# Side-chain choices in a minibinder for an Aeromonas autotransporter

The target is an autotransporter from Aeromonas.

Target sequence: MKKILLPVCVIIGFLSPNLWAQDAFNYARGSVNWAYNKSDYFEGKGSDAKSYNGLSFDISKGFGTNFYGRGGMEFLSRNGGKDNATIANIGLGMFTSLRHGISLYSEAGLLGAGVEREFVKNVSKSANEKFAVDSSSERNIYGELGIHYRIGTVDLKSGYRYAHVIDDMHDIKIGADYNFNSKWALTADYTYRFWEPQQGSITSLGIKYTF

Starting binder: SKEAREQERENLKMFIRFVAAEAILVAREAIRARAKDDPDATEEDTQARIQAETDFILDIQAGLEAIVDDWYDEGGDDPLDLFLQMADYLKRRQ

Folding the sequences together gives this model.
């Protein structure tokens, strides 16, 4: 009897997606990013930090009772330079609901990161300074763990993501979504990233559609 | 209800097992990536590091599941208390 219940619950959940579609794991989101990078990895002029602008996209689809798949992309480009970073991921996750509107989630998958940096070549001693673009890329397994907390029309979010790509990348995320209705939300997110190519803050404002 | 509490316990224990499996996978691939960049690394040393980390994560998983079971067995009704017990355990295991 008990050995049959888990497969039956999965089948029922899969066949009845509207019964499970109320959560934060059935959506498409687009965001604009503003970032400040304190890393010495990207040489440049100006203040003690480099400013970046970019875009983010992600999509999530729930299945079964407690599972979801998620894919995303993040683009950042330095203002006034050729430095940039691109991060893409695809993964599978599980969530579980606790009391009082709290949900936990855990996700793992494949993450790829590509960075380009602008630097001065020492070979330019012949009276002309030369700038070159160097690139690095790597892909690896990532993990993410976090919390969702729904209070009325607002979803509060916090998460931590780790992957070893080029260097250890640690993302500490917090965010809030304001839900106008069951379909549309405004999102605000803040990520602090510890990672050799990019260390600093990323602020994101976006729009989320829940399927 | 009593049935709802037991389903909640099992869901949380299943979540903890999924987190542990995820952590093992991530740690394994991070260790492999670092070893690939180390010319002195041997396959035997790399596998020993993976096994040691896997054993540690599995031990943490067992401890967290025990904390969950004790909390539910004692009639716990405040999830913050459960979370704080789990956090304290992880802090001690650093």
């Amino acid at each position: 009897m008990k050995k049959i219940l888990l497969p039956v619950c999965v089948i029922i959940g899969f066949l009845s997606p509207n019964l499970w579609a109320q959560d934060a794991f059935n959506y498409a989101r687009g965001s604009v990013n503003w970032a400040y990078n304190k890393s010495d990895y990207f040489e440049g002029k100006g203040s003690d930090a480099k400013s970046y602008n970019g875009l983010s996209f992600d999509i999530s689809k729930g299945f079964g009772t407690n599972f979801y798949g998620r894919g995303g992309m993040e683009f950042l480009s330095r203002n006034g330079g050729k430095d940039n970073a691109t991060i893409a991921n695809i993964g599978l996750g599980m969530f579980t609901s606790l009391r009082h509107g709290i949900s936990l989630y855990s996700e793992a998958g494949l993450l790829g990161a590509g960075v380009e940096r602008e630097f001065v070549k020492n070979v330019s001693k012949s009276a002309n300074e030369k700038f070159a673009v160097d690139s690095s890329s790597e892909r690896n397994i990532y993990g993410e763990l976090g919390i969702h907390y729904r209070i009325g029309t607002v979803d509060l979010k916090s998460g931590y993501r780790y992957a070893h790509v080029i260097d250890d990348m640690h993302d500490i995320k917090i965010g809030a979504d304001y839900n106008f209705n069951s379909k549309w939300a405004l999102t605000a997110d803040y990520t602090y990233r510890f990672w050799e190519p990019q260390q600093g803050s990323i602020t994101s404002l976006g729009i989320k559609y829940t399927f | 209800s009593k049935e709802a509490r037991e389903q909640e316990r099992e869901n949380l224990k299943m979540f903890i097992r999924f987190v542990a499996a995820e952590a093992i996978l991530v740690a394994r691939e991070a260790i492999r990536a670092r070893a690939k960049d180390d010319p002195d690394a041997t396959e035997e040393d790399t596998q020993a590091r993976i096994q040691a980390e896997t054993d540690f994560i599995l031990d943490i998983q067992a401890g967290l599941e025990a904390i969950v079971d004790d909390w539910y067995d004692e009639g716990g009704d405040d999830p913050l208390d459960l979370f704080l017990q789990m956090a304290d355990y992880l802090k001690r295991r650093q």

All structures and binding effects here are computed, not measured, and may be mistaken.

## Along the binder's first helix

Glu22Leu is predicted to bind worse than the starting design, our first baseline. The binder's Glu22 hydrogen-bonds to target Ser106 and the backbone of target Glu107. Leucine rests against the same stretch of strand but cannot make those bonds, which probably explains the loss. Binder Val26 also loses touch with target Tyr142.

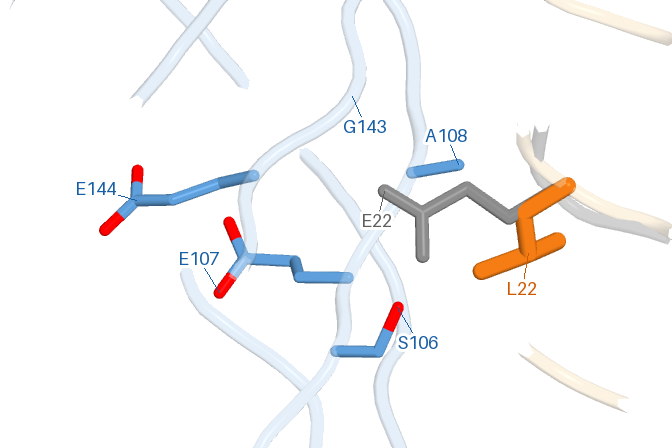
Glu22Leu beside target Ser106, Glu107 and Ala108, with the old side chain gray, the new one orange and the target blue. Only one of the repeated predictions is pictured each time, with dashes for its possible hydrogen bonds; a bond that most other predictions lack is treated as absent in the text.

Glu8Asn/Glu29Asp brings a large predicted loss. In the baseline, binder Glu8 forms a salt bridge with target Arg99, while binder Glu29 has a backbone hydrogen bond to target Asn140 and leans on the adjacent Ile141. The variant cannot be placed reliably on the target. Losing the charge pair may contribute, but the two substitutions cannot be judged separately.

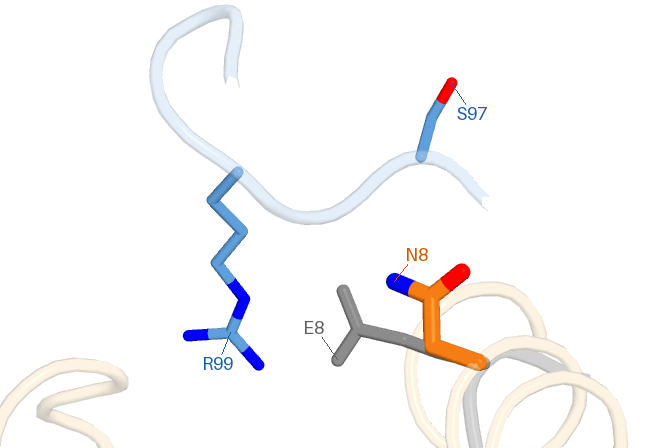
Glu8Asn laid onto the baseline pose, near target Ser97 and Arg99.

Ala33Val is predicted to be severely damaging. The binder's Ala33 sits against target His164, and with valine there, no trustworthy complex emerges. A branched side chain may be too bulky for this spot, and valine also suits a helix less well than alanine.

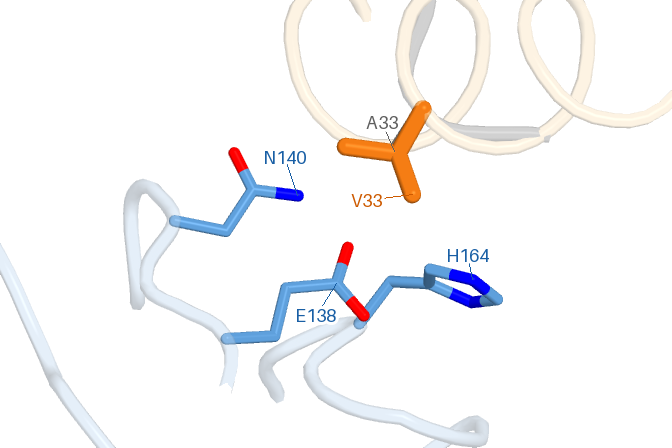
Ala33Val laid onto the baseline pose, near target Glu138, Asn140 and His164.

## Around target Tyr162 and His164

Arg34Tyr/Asp77Asn leaves predicted binding about unchanged and is not kept. Binder Arg34 originally hydrogen-bonds to target Tyr162 and pairs with target Asp168, while Asp77, in a binder loop, has a backbone hydrogen bond to target Arg99. The variant docks differently: Tyr34 grazes target Lys38 and Glu43, and Asn77 has no lasting partner. The tie therefore says little about whether the original pose can spare those bonds.

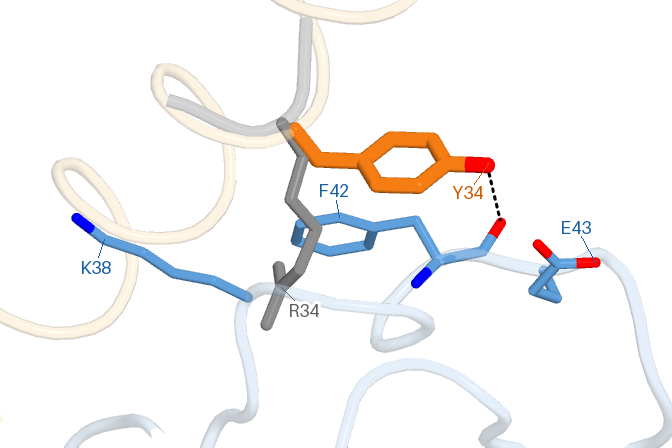
Arg34Tyr near target Lys38, Phe42 and Glu43, with the old binder laid onto the new pose.

With Arg34Glu, the binder is predicted to bind far worse, and its placement becomes uncertain. In the baseline pose, glutamate would face target Asp168 with a like charge, plausibly turning attraction into repulsion.

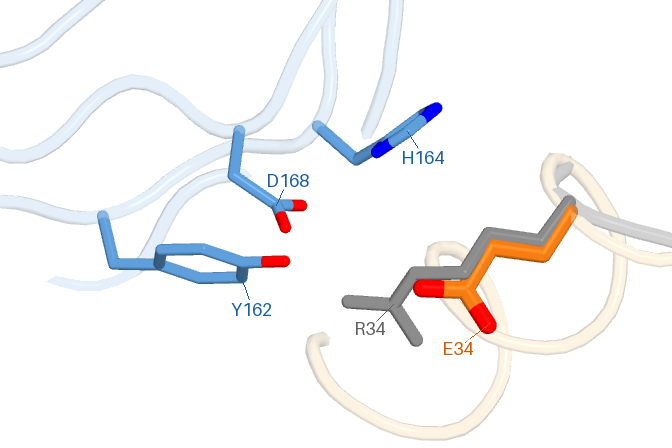
Arg34Glu laid onto the baseline pose, near target Tyr162, His164 and Asp168.

Val19Ser/Asp37Glu is a predicted gain and becomes the baseline. Binder Val19 only brushes target Ser106 and Leu145, whereas serine hydrogen-bonds to that Ser106. Binder Asp37 has no consistent partner, but glutamate, one carbon longer, reaches target His164, resting against it and forming a hydrogen bond. Either substitution or both could be responsible. The gain comes even though Glu37 nears the like charge of target Glu138 and binder Glu22 loses its packing against target Ser106.

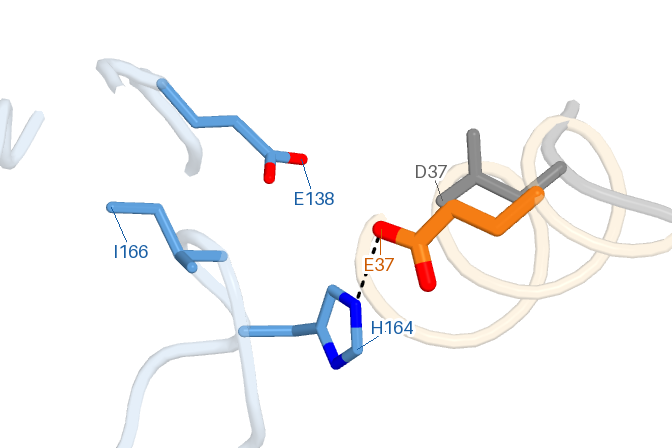
Asp37Glu with target Glu138, His164 and Ile166.

## The strands around target Met94 and Arg99

Phe15Asn produces a large predicted loss. The binder's Phe15 lies across target Met94, Thr96, Leu104, Tyr105, Ser106 and Leu145, and the variant has no dependable docking position. A small polar amide probably cannot cover this substantially nonpolar surface as a ring does.

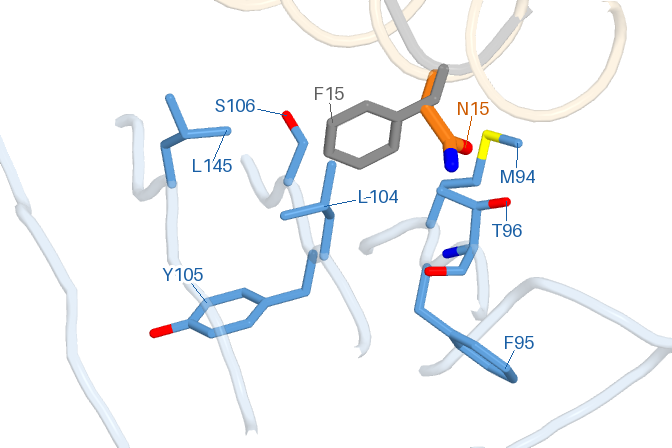
Phe15Asn laid onto the baseline pose, near target Met94, Thr96, Leu104 and Leu145.

Asp77Tyr is predicted to bind much worse. In the current baseline, binder Asp77 forms a salt bridge with target Arg99. Tyrosine removes the charge and adds bulk to the loop, either of which might explain why the modelled complex becomes unreliable.

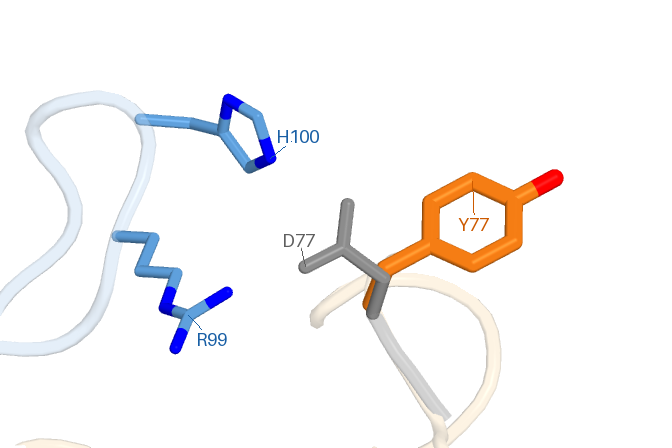
Asp77Tyr laid onto the baseline pose, near target Arg99 and His100.

At the same position, Asp77Trp is predicted to be damaging, though less so. Tryptophan merely skims target Arg99 and His100, and the salt bridge is gone. In this pose, a large ring seems a poor replacement for the small acid.

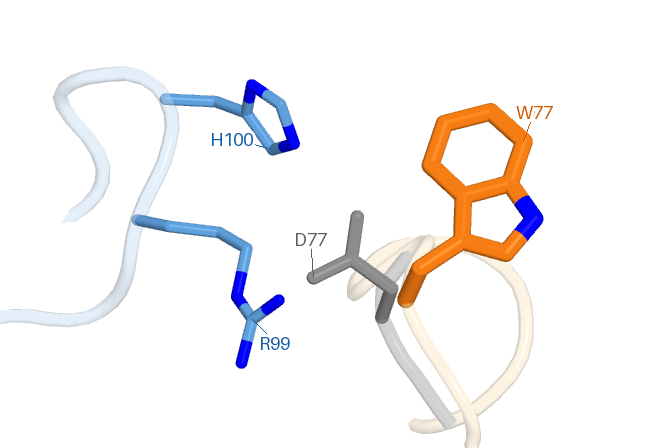
Asp77Trp with target Arg99 and His100.

For Phe15Arg, the predicted loss is large, and no clear binding arrangement remains. Arginine has plenty of length, but burying its charge among target Met94, Leu104 and Leu145 would probably be costly. Size alone does not appear to replace phenylalanine.

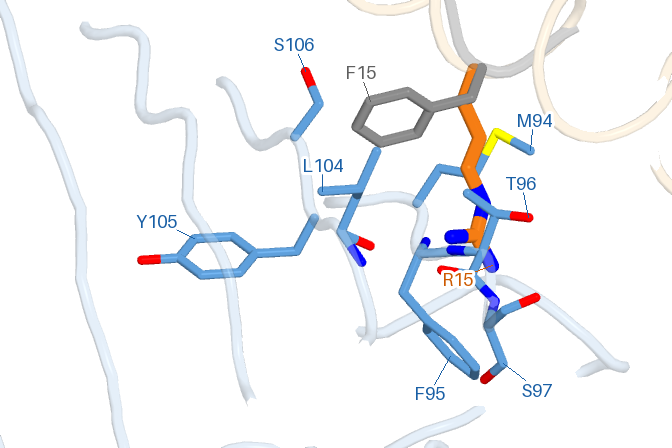
Phe15Arg laid onto the baseline pose, near target Met94, Thr96, Leu104 and Tyr105.

Asn11Ser/Phe18Val is predicted to bind far worse. Binder Asn11 has only glancing contact with target Met94 and Thr96, while binder Phe18 nestles against target Phe67 and Met94. That makes the missing ring the likelier cause, but the substitutions come together and the variant's own contacts cannot be trusted.

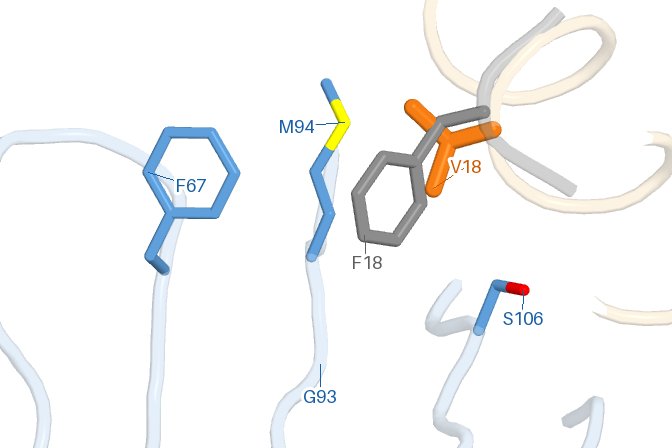
Phe18Val laid onto the baseline pose, near target Phe67, Gly93 and Met94.

## Across the binder's helices

Phe83Leu is predicted to be advantageous and joins the baseline. On the binder's third helix, Phe83 contacts target Leu98, Ile102 and Leu104. Leucine keeps the contacts with Leu98 and Leu104 and gives up Ile102. The contacts alone do not explain the gain, though a smaller nonpolar side chain may fit more comfortably.

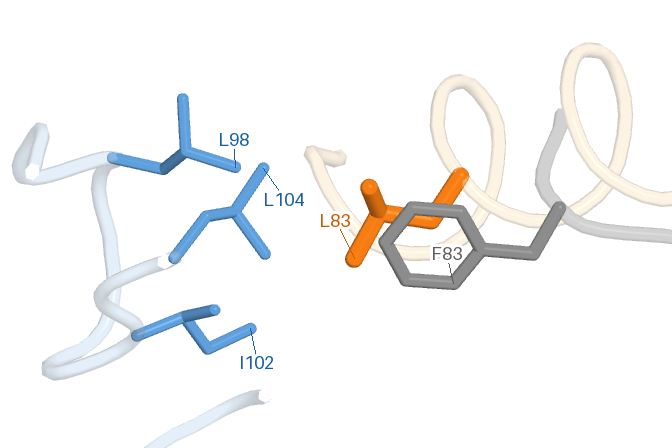
Phe83Leu with target Leu98, Ile102 and Leu104.

Glu3Arg/Glu44Asp is predicted to be tolerated, with no real change, so the baseline stays. These positions, on the binder's first and second helices, have no persistent contact with the target before or after. That is presumably why even a charge reversal matters so little.

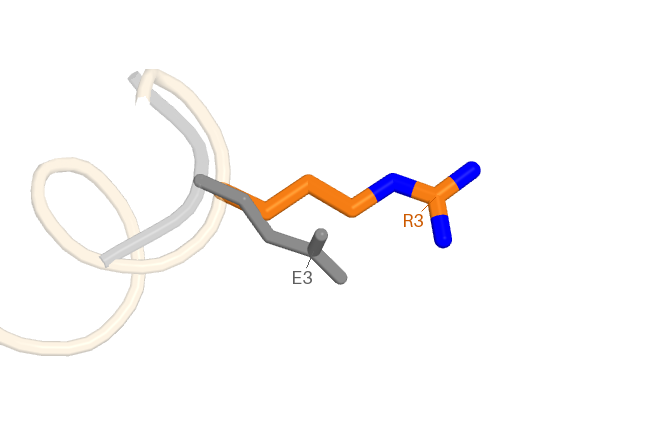
Glu3Arg, with no target residue close enough to be drawn.

## The first helix, from target Met94 to Ile141

Phe18Met is predicted to bind about as well as the baseline and is not carried forward. The binder's ring meets target Phe67, Gly93 and Met94. Methionine retains only Met94, and binder Met14 loses its own contact with that residue. A sizeable, flexible nonpolar side chain seems sufficient at position 18.

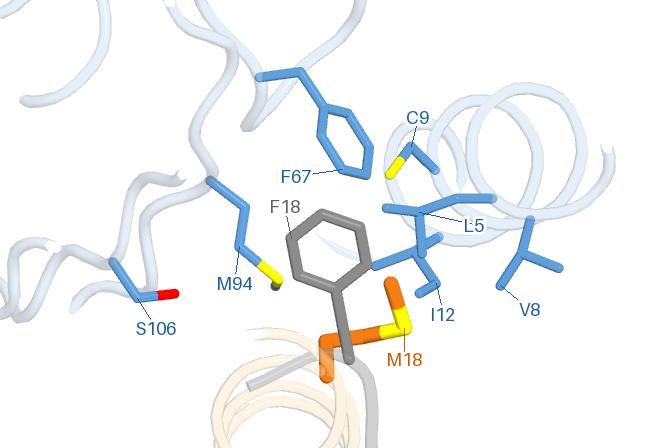
Phe18Met with nearby target residues, including Phe67, Met94 and Ser106.

Phe15Val is predicted to be highly damaging, leaving the binder without a credible placement. Valine is nonpolar but probably too short to span the target surface from Met94 to Leu145. Together with the asparagine and arginine variants, this suggests that position 15 needs both breadth and hydrophobicity.

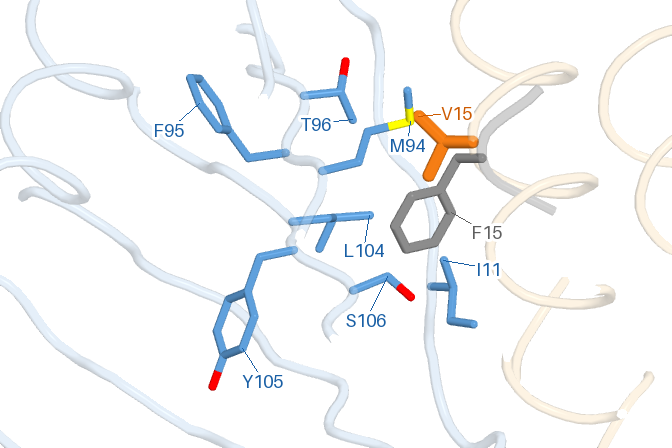
Phe15Val with nearby target residues, including Met94, Thr96, Leu104 and Tyr105.

Glu8Lys/Ser19Val gives a large predicted loss, with no well-defined complex. Lysine would put a positive charge beside target Arg99 in place of a salt bridge, and valine removes the hydroxyl that bonds to target Ser106. The starting binder docks with Val19, which points toward the charge reversal, although no variant tests it alone.

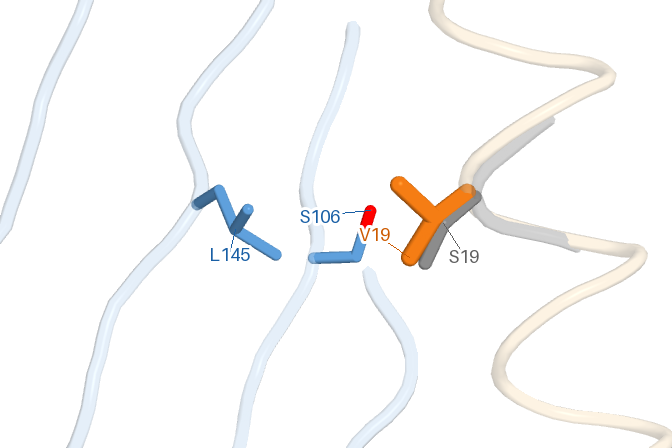
Ser19Val laid onto the baseline pose, near target Ser106 and Leu145.

Glu29Ala is predicted to bind better and is kept. Alanine preserves both the backbone hydrogen bond to target Asn140 and the contact with target Ile141, so the contacts offer no direct explanation. It may help by favoring the helix or by shedding an unpaired charge at the interface.

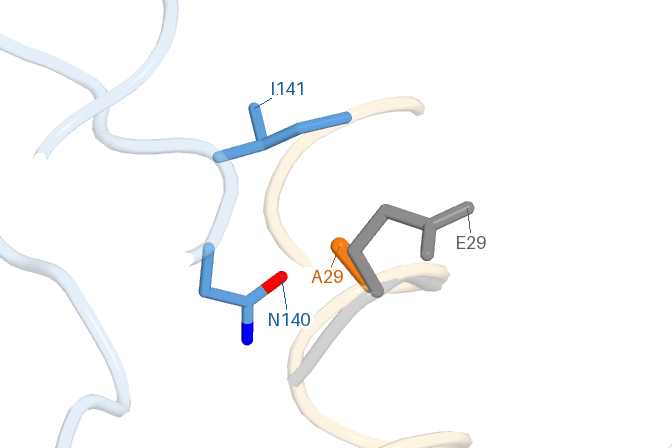
Glu29Ala with target Asn140 and Ile141.

## The whole interface

The best design of the series carries Val19Ser/Glu29Ala/Asp37Glu/Phe83Leu. It is predicted to bind far better than the start, and its interface is modelled with confidence.

Final binder: SKEAREQERENLKMFIRFSAAEAILVARAAIRARAKEDPDATEEDTQARIQAETDFILDIQAGLEAIVDDWYDEGGDDPLDLLLQMADYLKRRQ

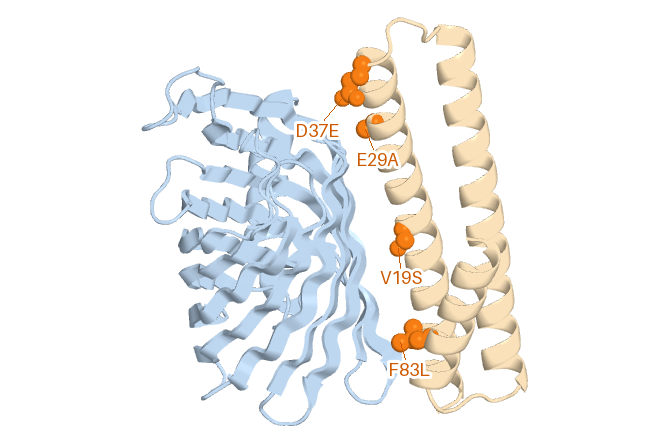
The final complex, with the target pale blue, the binder pale orange and side chains that differ from the start as orange spheres.

The predictions favor a long helix laid across the target's strands, with nonpolar side chains covering the region around target Met94 and Leu104. Binder position 15 does best with the broad ring of phenylalanine, and position 18 accepts phenylalanine or methionine. At binder position 83, leucine is preferred to phenylalanine against target Leu98 and Leu104.

Around that patch, the predictions favor matched polar partners. Binder Ser19 and Glu22 hydrogen-bond to target Ser106, and the binder's acidic Glu8 and Asp77 pair with target Arg99. Binder Arg34 engages target Tyr162 and Asp168, while binder Glu37 reaches target His164. The evidence for positions 8, 19 and 37 comes only from paired substitutions. Alanine suits binder positions 29 and 33, against target Ile141 and His164.

The changes to avoid, on these predictions, are a small or charged residue at binder position 15, a nonpolar replacement at 22, a branched side chain at 33, an acid at 34 and a large aromatic at 77.